The target was a BTB domain-containing protein from Glomeraceae, possibly a single domain of it.

Target sequence: MSAKFYEEIINNYKKLYETKEGYDVKIYAGEKPNIKEFHVHSFILKTQSEFYKKAFIAKDGIEKKDGHFILNSSHSPKVLEILLRMKFLL

Starting minibinder sequence: GNSLREAEKNLDLEDGGLTVKRVAYAVDDDGEKVYVVLYRDEDDTPQAAVMAKESLDEVRKYLESKGFENLDVIIKALEEAEREALQ

All structures and effects on binding described here were predicted by computer, and none was measured in the laboratory.

The first step changed L to R at position 4, in the binder's first strand, where the leucine lay against target I82, R85 and M86. The change was computed to be strongly unfavorable and was dropped. No reliable binding pose emerged, probably because a positive charge had replaced a hydrophobic contact right beside the target's R85.

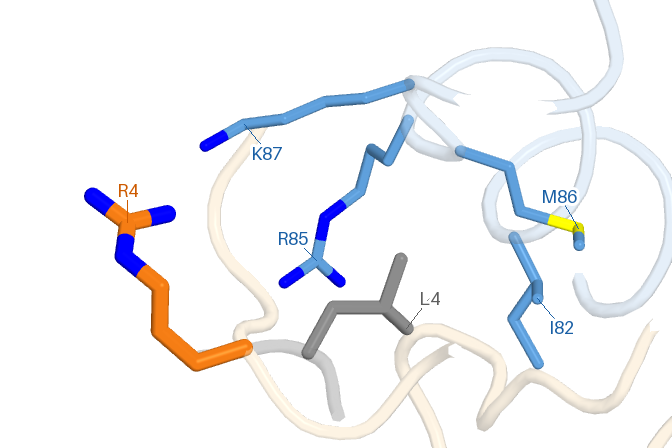
L to R at position 4, overlaid on the earlier pose near target I82, R85, M86 and K87, with the old side chain gray, the new one orange and target residues blue. In every panel, a dashed line is a polar contact in that particular model; a bond that most other predictions lack is treated as absent in the text.

The next step changed S to D at position 3, a loop residue that made a backbone hydrogen bond with target R85. It was predicted to be neutral, and the starting design was retained. The aspartate only grazed R85 and formed no salt bridge, while binder D28 gained contact with target I82. The hydrogen bond thus appeared dispensable.

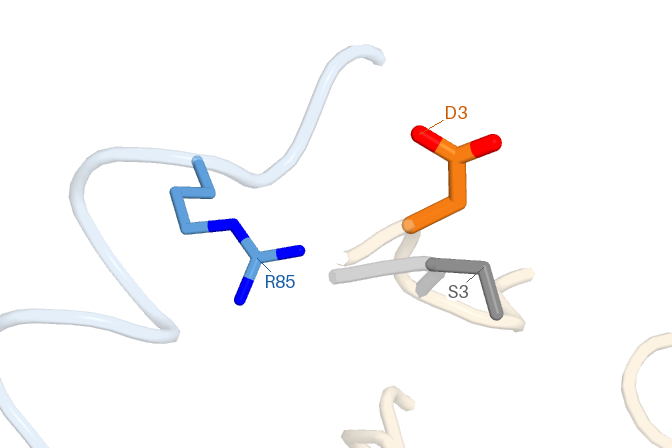
S to D at position 3, with target R85.

In the first strand, E was changed to Q at position 6. The glutamate rested against target M86 and K87 and hydrogen-bonded to the K87 backbone. Computed binding went up, and this variant became the best design so far. Q6 preserved those interactions, and binder A48 gained contact with target L90. Since the glutamate had formed no salt bridge, a neutral amide may have done the same job at a lower cost in shedding water.

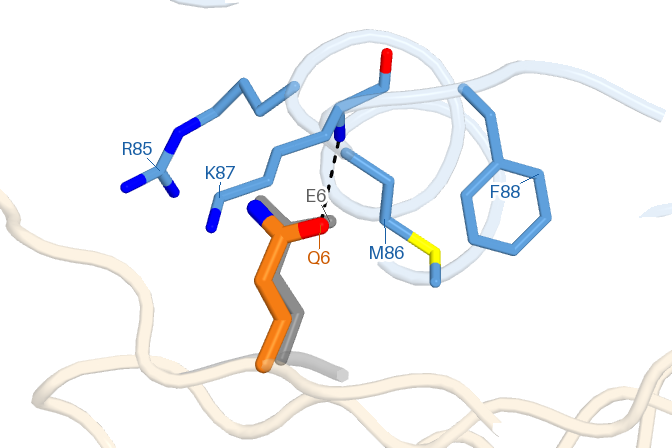
E to Q at position 6, with target R85, M86, K87 and F88.

The following step combined Q to N at position 6 with D to S at position 30. Q6 held the contacts with target M86 and K87, and D30, in a loop, formed a salt bridge with target K78. The result was a predicted loss, and neither change was kept. N6 scarcely reached M86, S30 scarcely reached K78, and binder R22 and A48 lost contact with target F88 and L90, respectively. The shorter amide, the missing charge or both could have been responsible.

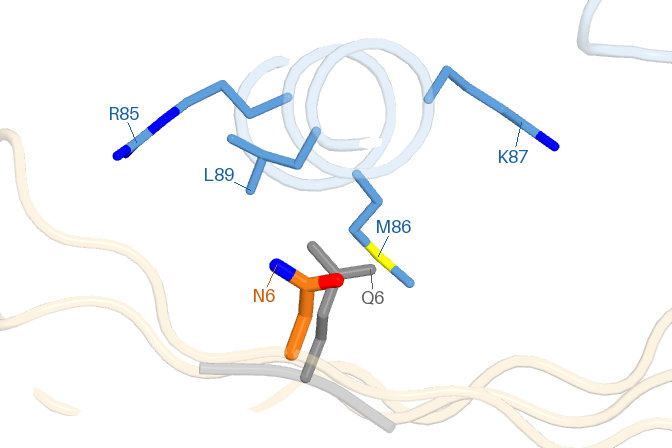
Q to N at position 6, with target R85, M86, K87 and L89.

Next came K to E at position 21, in the third strand, and Y to F at position 62, in the first helix. Neither original residue touched the target consistently. The pair was predicted to be neutral and was set aside. The new residues also stayed off the interface, and the contact between binder A48 and target L90 disappeared without evident cost.

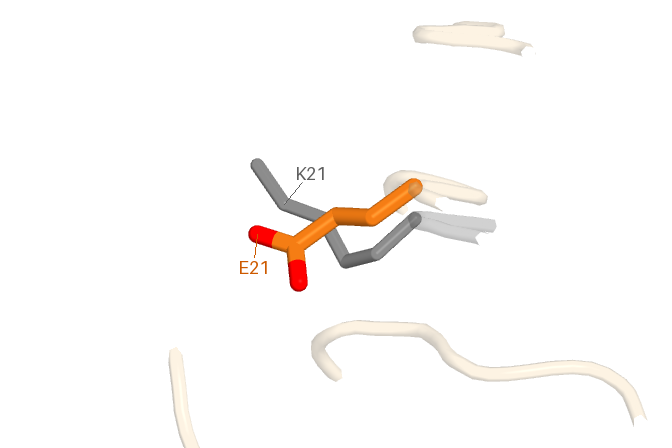
K to E at position 21, with no target residue close enough to be drawn.

E was then changed to Q at position 8, where the first-strand glutamate leaned on target F88. Computed binding stayed about level, so E8 remained. The glutamine hydrogen-bonded to the backbone of target K87, but it left F88, as did binder R22, A24 and L38. The new bond may have offset the lost packing.

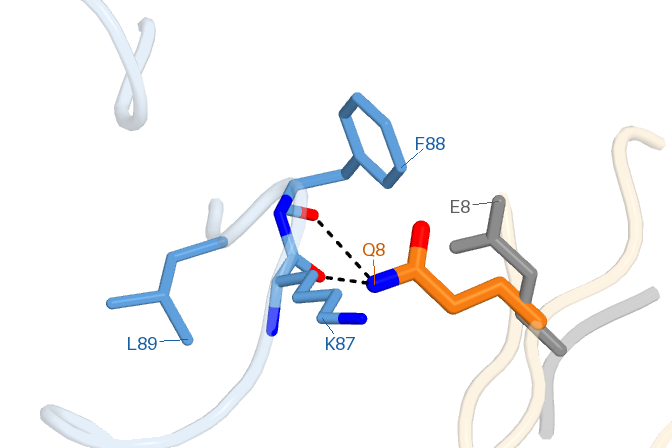
E to Q at position 8, with target K87, F88 and L89.

Another step paired A to L at position 26 with P to F at position 46. A26, in the third strand, touched target M86, and P46, in the fifth, touched target E50. A large predicted loss ruled the pair out. The binder could not be placed with confidence. Either larger side chain might have crowded a close-fitting site, and removing the proline might also have altered the backbone.

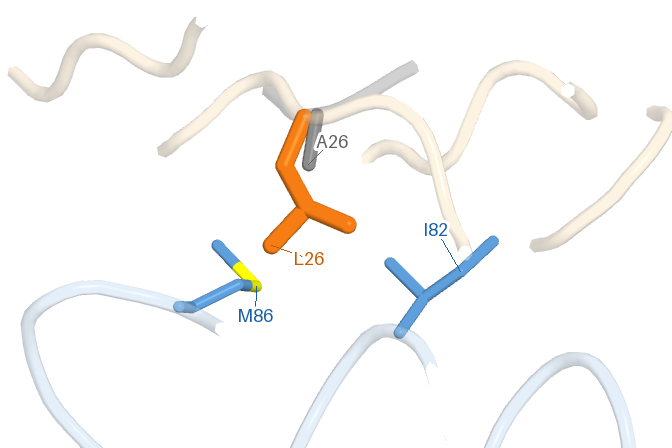
A to L at position 26, overlaid on the earlier pose near target I82 and M86.

A to K at position 26 was then tested with D to N at position 28, also in the third strand. A26 adjoined target M86, and D28 formed a salt bridge with target K78. This combination was predicted to be strongly deleterious and was discarded. It gave no dependable pose. Placing a long, charged side chain against the methionine and removing the lysine's acidic partner were both plausible causes.

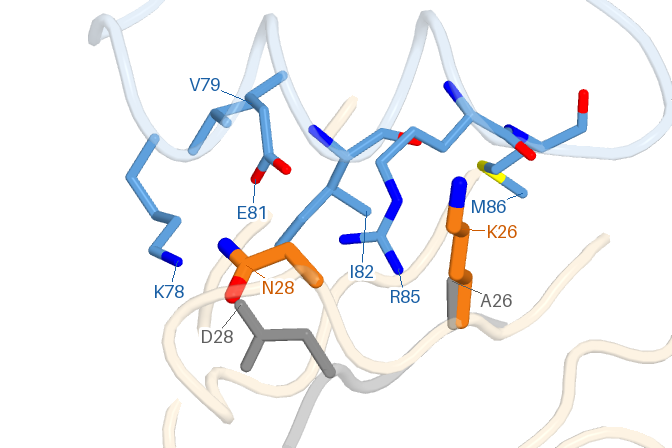
A to K at position 26 and D to N at position 28, overlaid on the earlier pose near target K78, I82, R85 and M86.

The next step made a single change, D to R at position 28, replacing the aspartate paired with target K78. Computed binding fell sharply, and D28 was retained. The placement of the binder again became uncertain. Reversing the charge probably turned attraction to K78 into repulsion, and the arginine's bulk may have added to the problem.

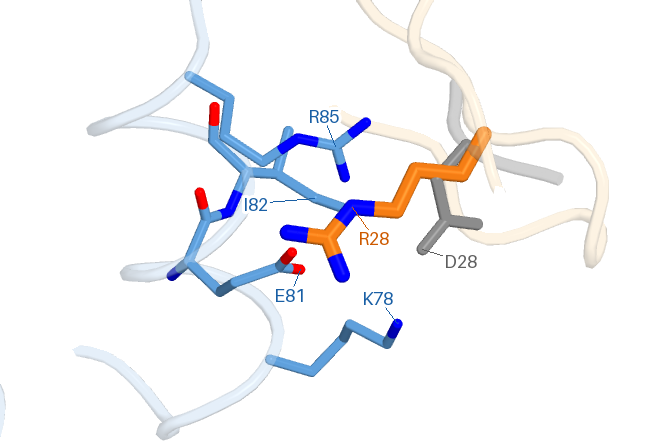
D to R at position 28, overlaid on the earlier pose near target K78, E81, I82 and R85.

Q to E at position 47, in the fifth strand, was combined with K to Q at position 66, in the first helix. Neither original residue had a lasting target contact. The step was computed to be favorable, and both changes entered the best design so far. E47 formed a salt bridge with target K54, whereas Q66 remained off the interface. Binder D28 also gained contact with target I82, and binder S3 lost its hydrogen bond to target R85. The new salt bridge was the likeliest explanation, although the two changes were never tested separately.

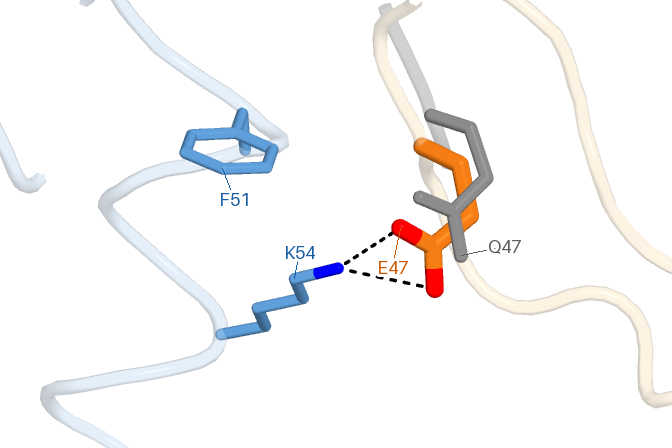
Q to E at position 47, with target F51 and K54.

On this background, E to Q at position 8 was tested again, with the glutamate still lying against target F88. This time computed binding went down, and the change was rejected. Q8 touched F88 but lacked the hydrogen bond to target K87 seen earlier. Binder R22 and A24 lost F88, and binder A48 lost target L90. Binder S3 regained its bond to target R85 and binder V36 reached target M86, apparently without making up the difference.

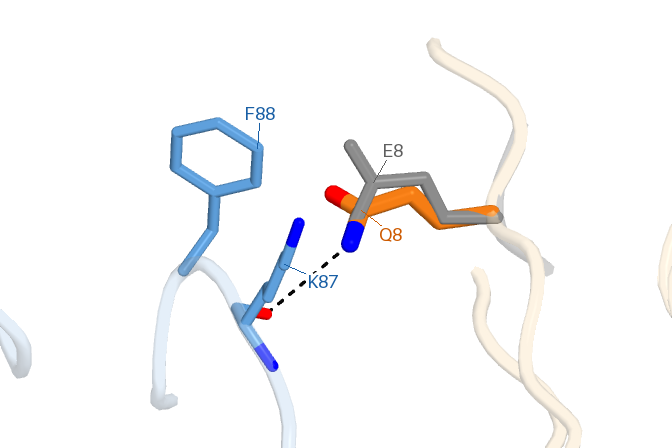
E to Q at position 8, with target K87 and F88.

The same change, E to Q at position 8, was then paired with A to V at position 81. E8 touched target F88, while A81, in the second helix, had no regular target contact. The pair was predicted to be deleterious and was not adopted. V81 stayed off the interface. Q8 kept F88 and bonded to the target K87 backbone, binder V36 met target M86, and binder R22 bonded to the F88 backbone. However, binder R22 and A24 no longer packed against F88, nor binder L38 against target L90. Added hydrogen bonds therefore did not guarantee a predicted gain.

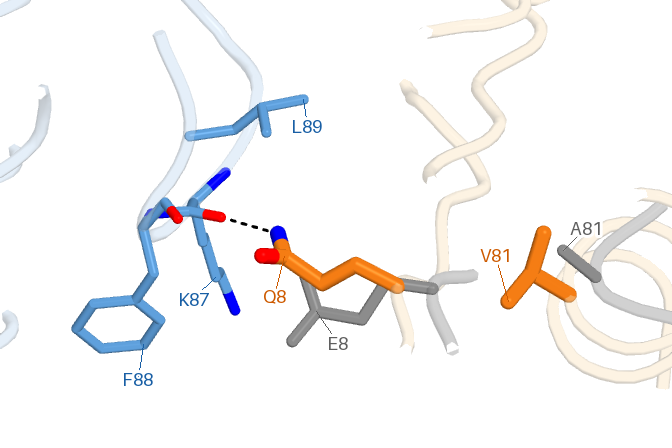
E to Q at position 8 and A to V at position 81, with target K87, F88 and L89.

D was changed to G at position 44, a fifth-strand site with no persistent target contact. The change was predicted to be neutral and was not carried forward. The glycine made no such contact either, suggesting that this side chain mattered little to the interface.

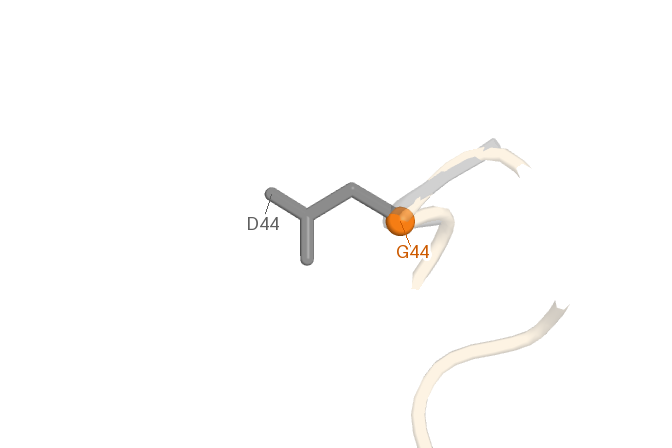
D to G at position 44, with no target residue close enough to be drawn.

The following step joined E to K at position 8 with D to E at position 30. The original residues contacted target F88 and K78, respectively. It was computed to be unfavorable, and both changes were dropped. K8 still touched F88, E30 kept the salt bridge, and binder S3 and Q6 gained backbone hydrogen bonds with target R85. Binder R22 and A24 lost F88, however, and binder V34 lost target V79. Looser packing or a positive charge near target K87 may have contributed.

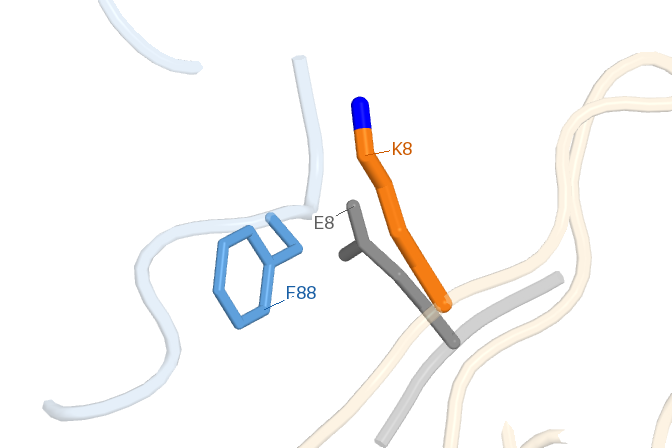
E to K at position 8, with target F88.

Q to M at position 6 was next combined with A to V at position 26. Both original residues touched target M86, and Q6 also contacted target K87 and bonded to its backbone. The outcome was a large predicted loss, and the variant was abandoned. No credible pose was obtained. Methionine lacks the glutamine's hydrogen-bonding amide, and the branched valine may have crowded M86, but these effects could not be separated.

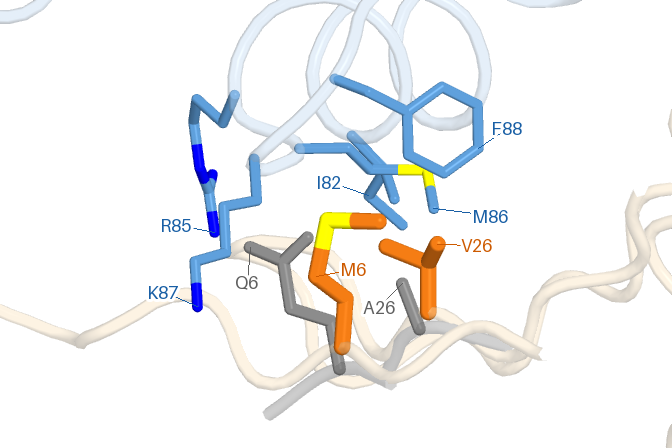
Q to M at position 6 and A to V at position 26, overlaid on the earlier pose near target I82, M86, K87 and F88.

A to V at position 26 was also tried with Q to E at position 6, restoring the starting residue there. The changes again replaced the contacts of A26 with target M86 and of Q6 with target M86 and K87. Computed binding went down, so Q6 and A26 stayed. The binder adopted a different pose, in which V26 touched M86 and E6 formed a salt bridge with target R85. Glutamate had already been predicted to be less favorable than glutamine here, so the valine's share was uncertain.

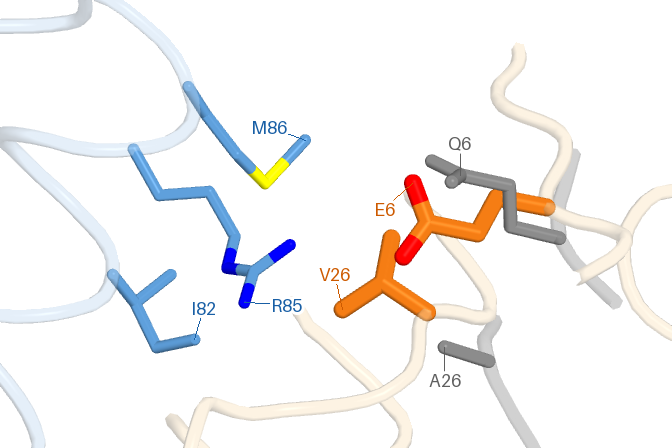
Q to E at position 6 and A to V at position 26, with the old binder overlaid on the new pose near target I82, R85 and M86.

In the third strand, A was changed to M at position 24, where the alanine touched target F88. The change was predicted to be beneficial and joined the best design so far. M24 reached both M86 and F88 on the target. Binder E8 gained a salt bridge with target K87 and binder V36 met target L90, although binder L38 lost F88. The long, flexible side chain probably filled hydrophobic space that alanine had left open.

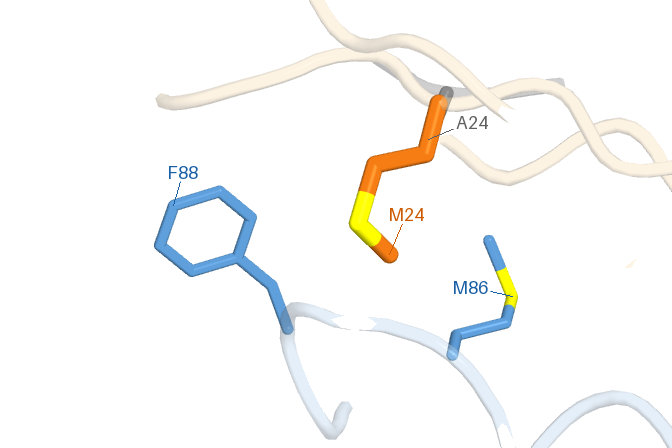
A to M at position 24, with target M86 and F88.

E to Q at position 8 was then combined with K to E at position 76. E8 now paired with target K87 as well as touching target F88, while K76, in the second helix, had no stable target contact. The step was predicted to be neutral and was not kept. E76 stayed off the interface, and Q8 retained F88 without the salt bridge. Binder R22 and M24 lost F88, and M24 gained target L90. The contacts did not clearly explain why these losses were tolerated.

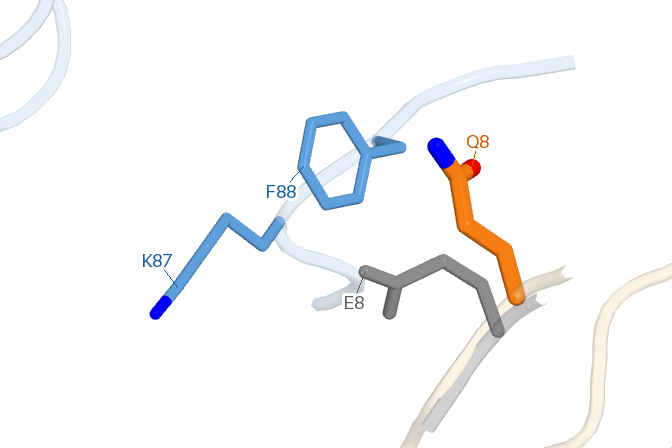
E to Q at position 8, with target K87 and F88.

S was changed to R at position 3, where the serine once more made a backbone hydrogen bond with target R85. This was computed to be strongly unfavorable, and S3 was retained. The complex had no trustworthy pose. Because aspartate had lost the same bond harmlessly, repulsion from R85 or the arginine's size was the more likely cause.

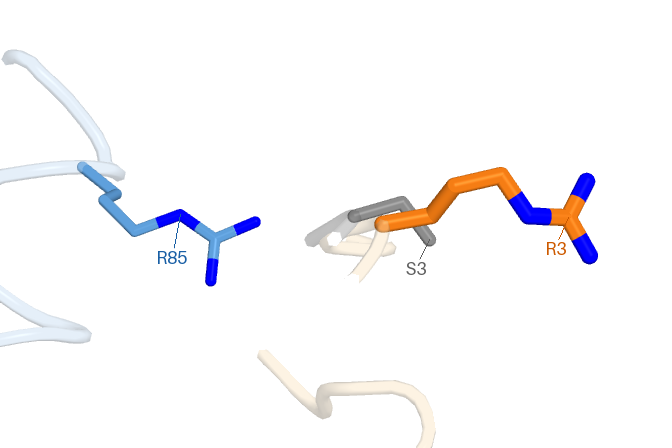
S to R at position 3, with target R85.

The best design overall carried E to Q at position 6, A to M at position 24, Q to E at position 47 and K to Q at position 66. It showed a large predicted gain over the starting design, with a confidently modelled interface.

Final sequence: GNSLRQAEKNLDLEDGGLTVKRVMYAVDDDGEKVYVVLYRDEDDTPEAAVMAKESLDEVRKYLESQGFENLDVIIKALEEAEREALQ

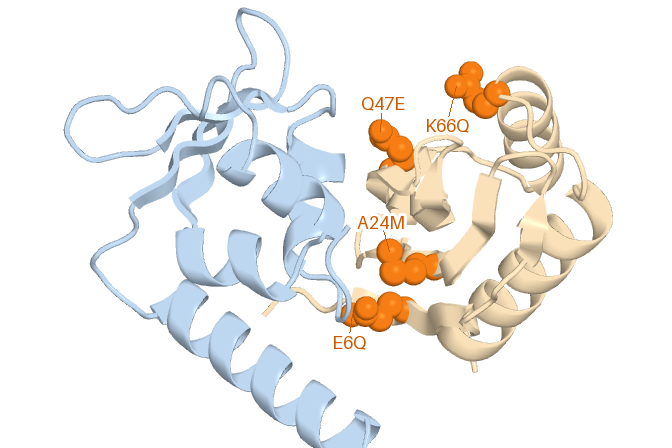
The whole final complex, with the target pale blue, the binder pale orange and the side chains that differ from the start as orange spheres.

Taken together, the predictions favored a binder whose strands covered the target's hydrophobic I82, L83, M86, F88 and L90, with acidic residues meeting the nearby lysines. On the binder, they favored leucine at position 4, a flexible hydrophobic methionine at position 24 and a neutral, hydrogen-bonding glutamine at position 6, with V34, V36, L38, A48 and V50 completing the nonpolar surface. Alanine appeared the safest choice at position 26, although larger residues were tested only alongside other changes. Binder D28 and D30 paired with target K78, binder E47 with target K54, and binder R40 with target E50. Glutamate was also preferred at binder position 8, beside target K87 and F88, where no variant with a replacement gave a predicted gain. The clearest thing to avoid was arginine at binder positions 3, 4 and 28, where it brought bulk and positive charge close to the target's R85 or K78.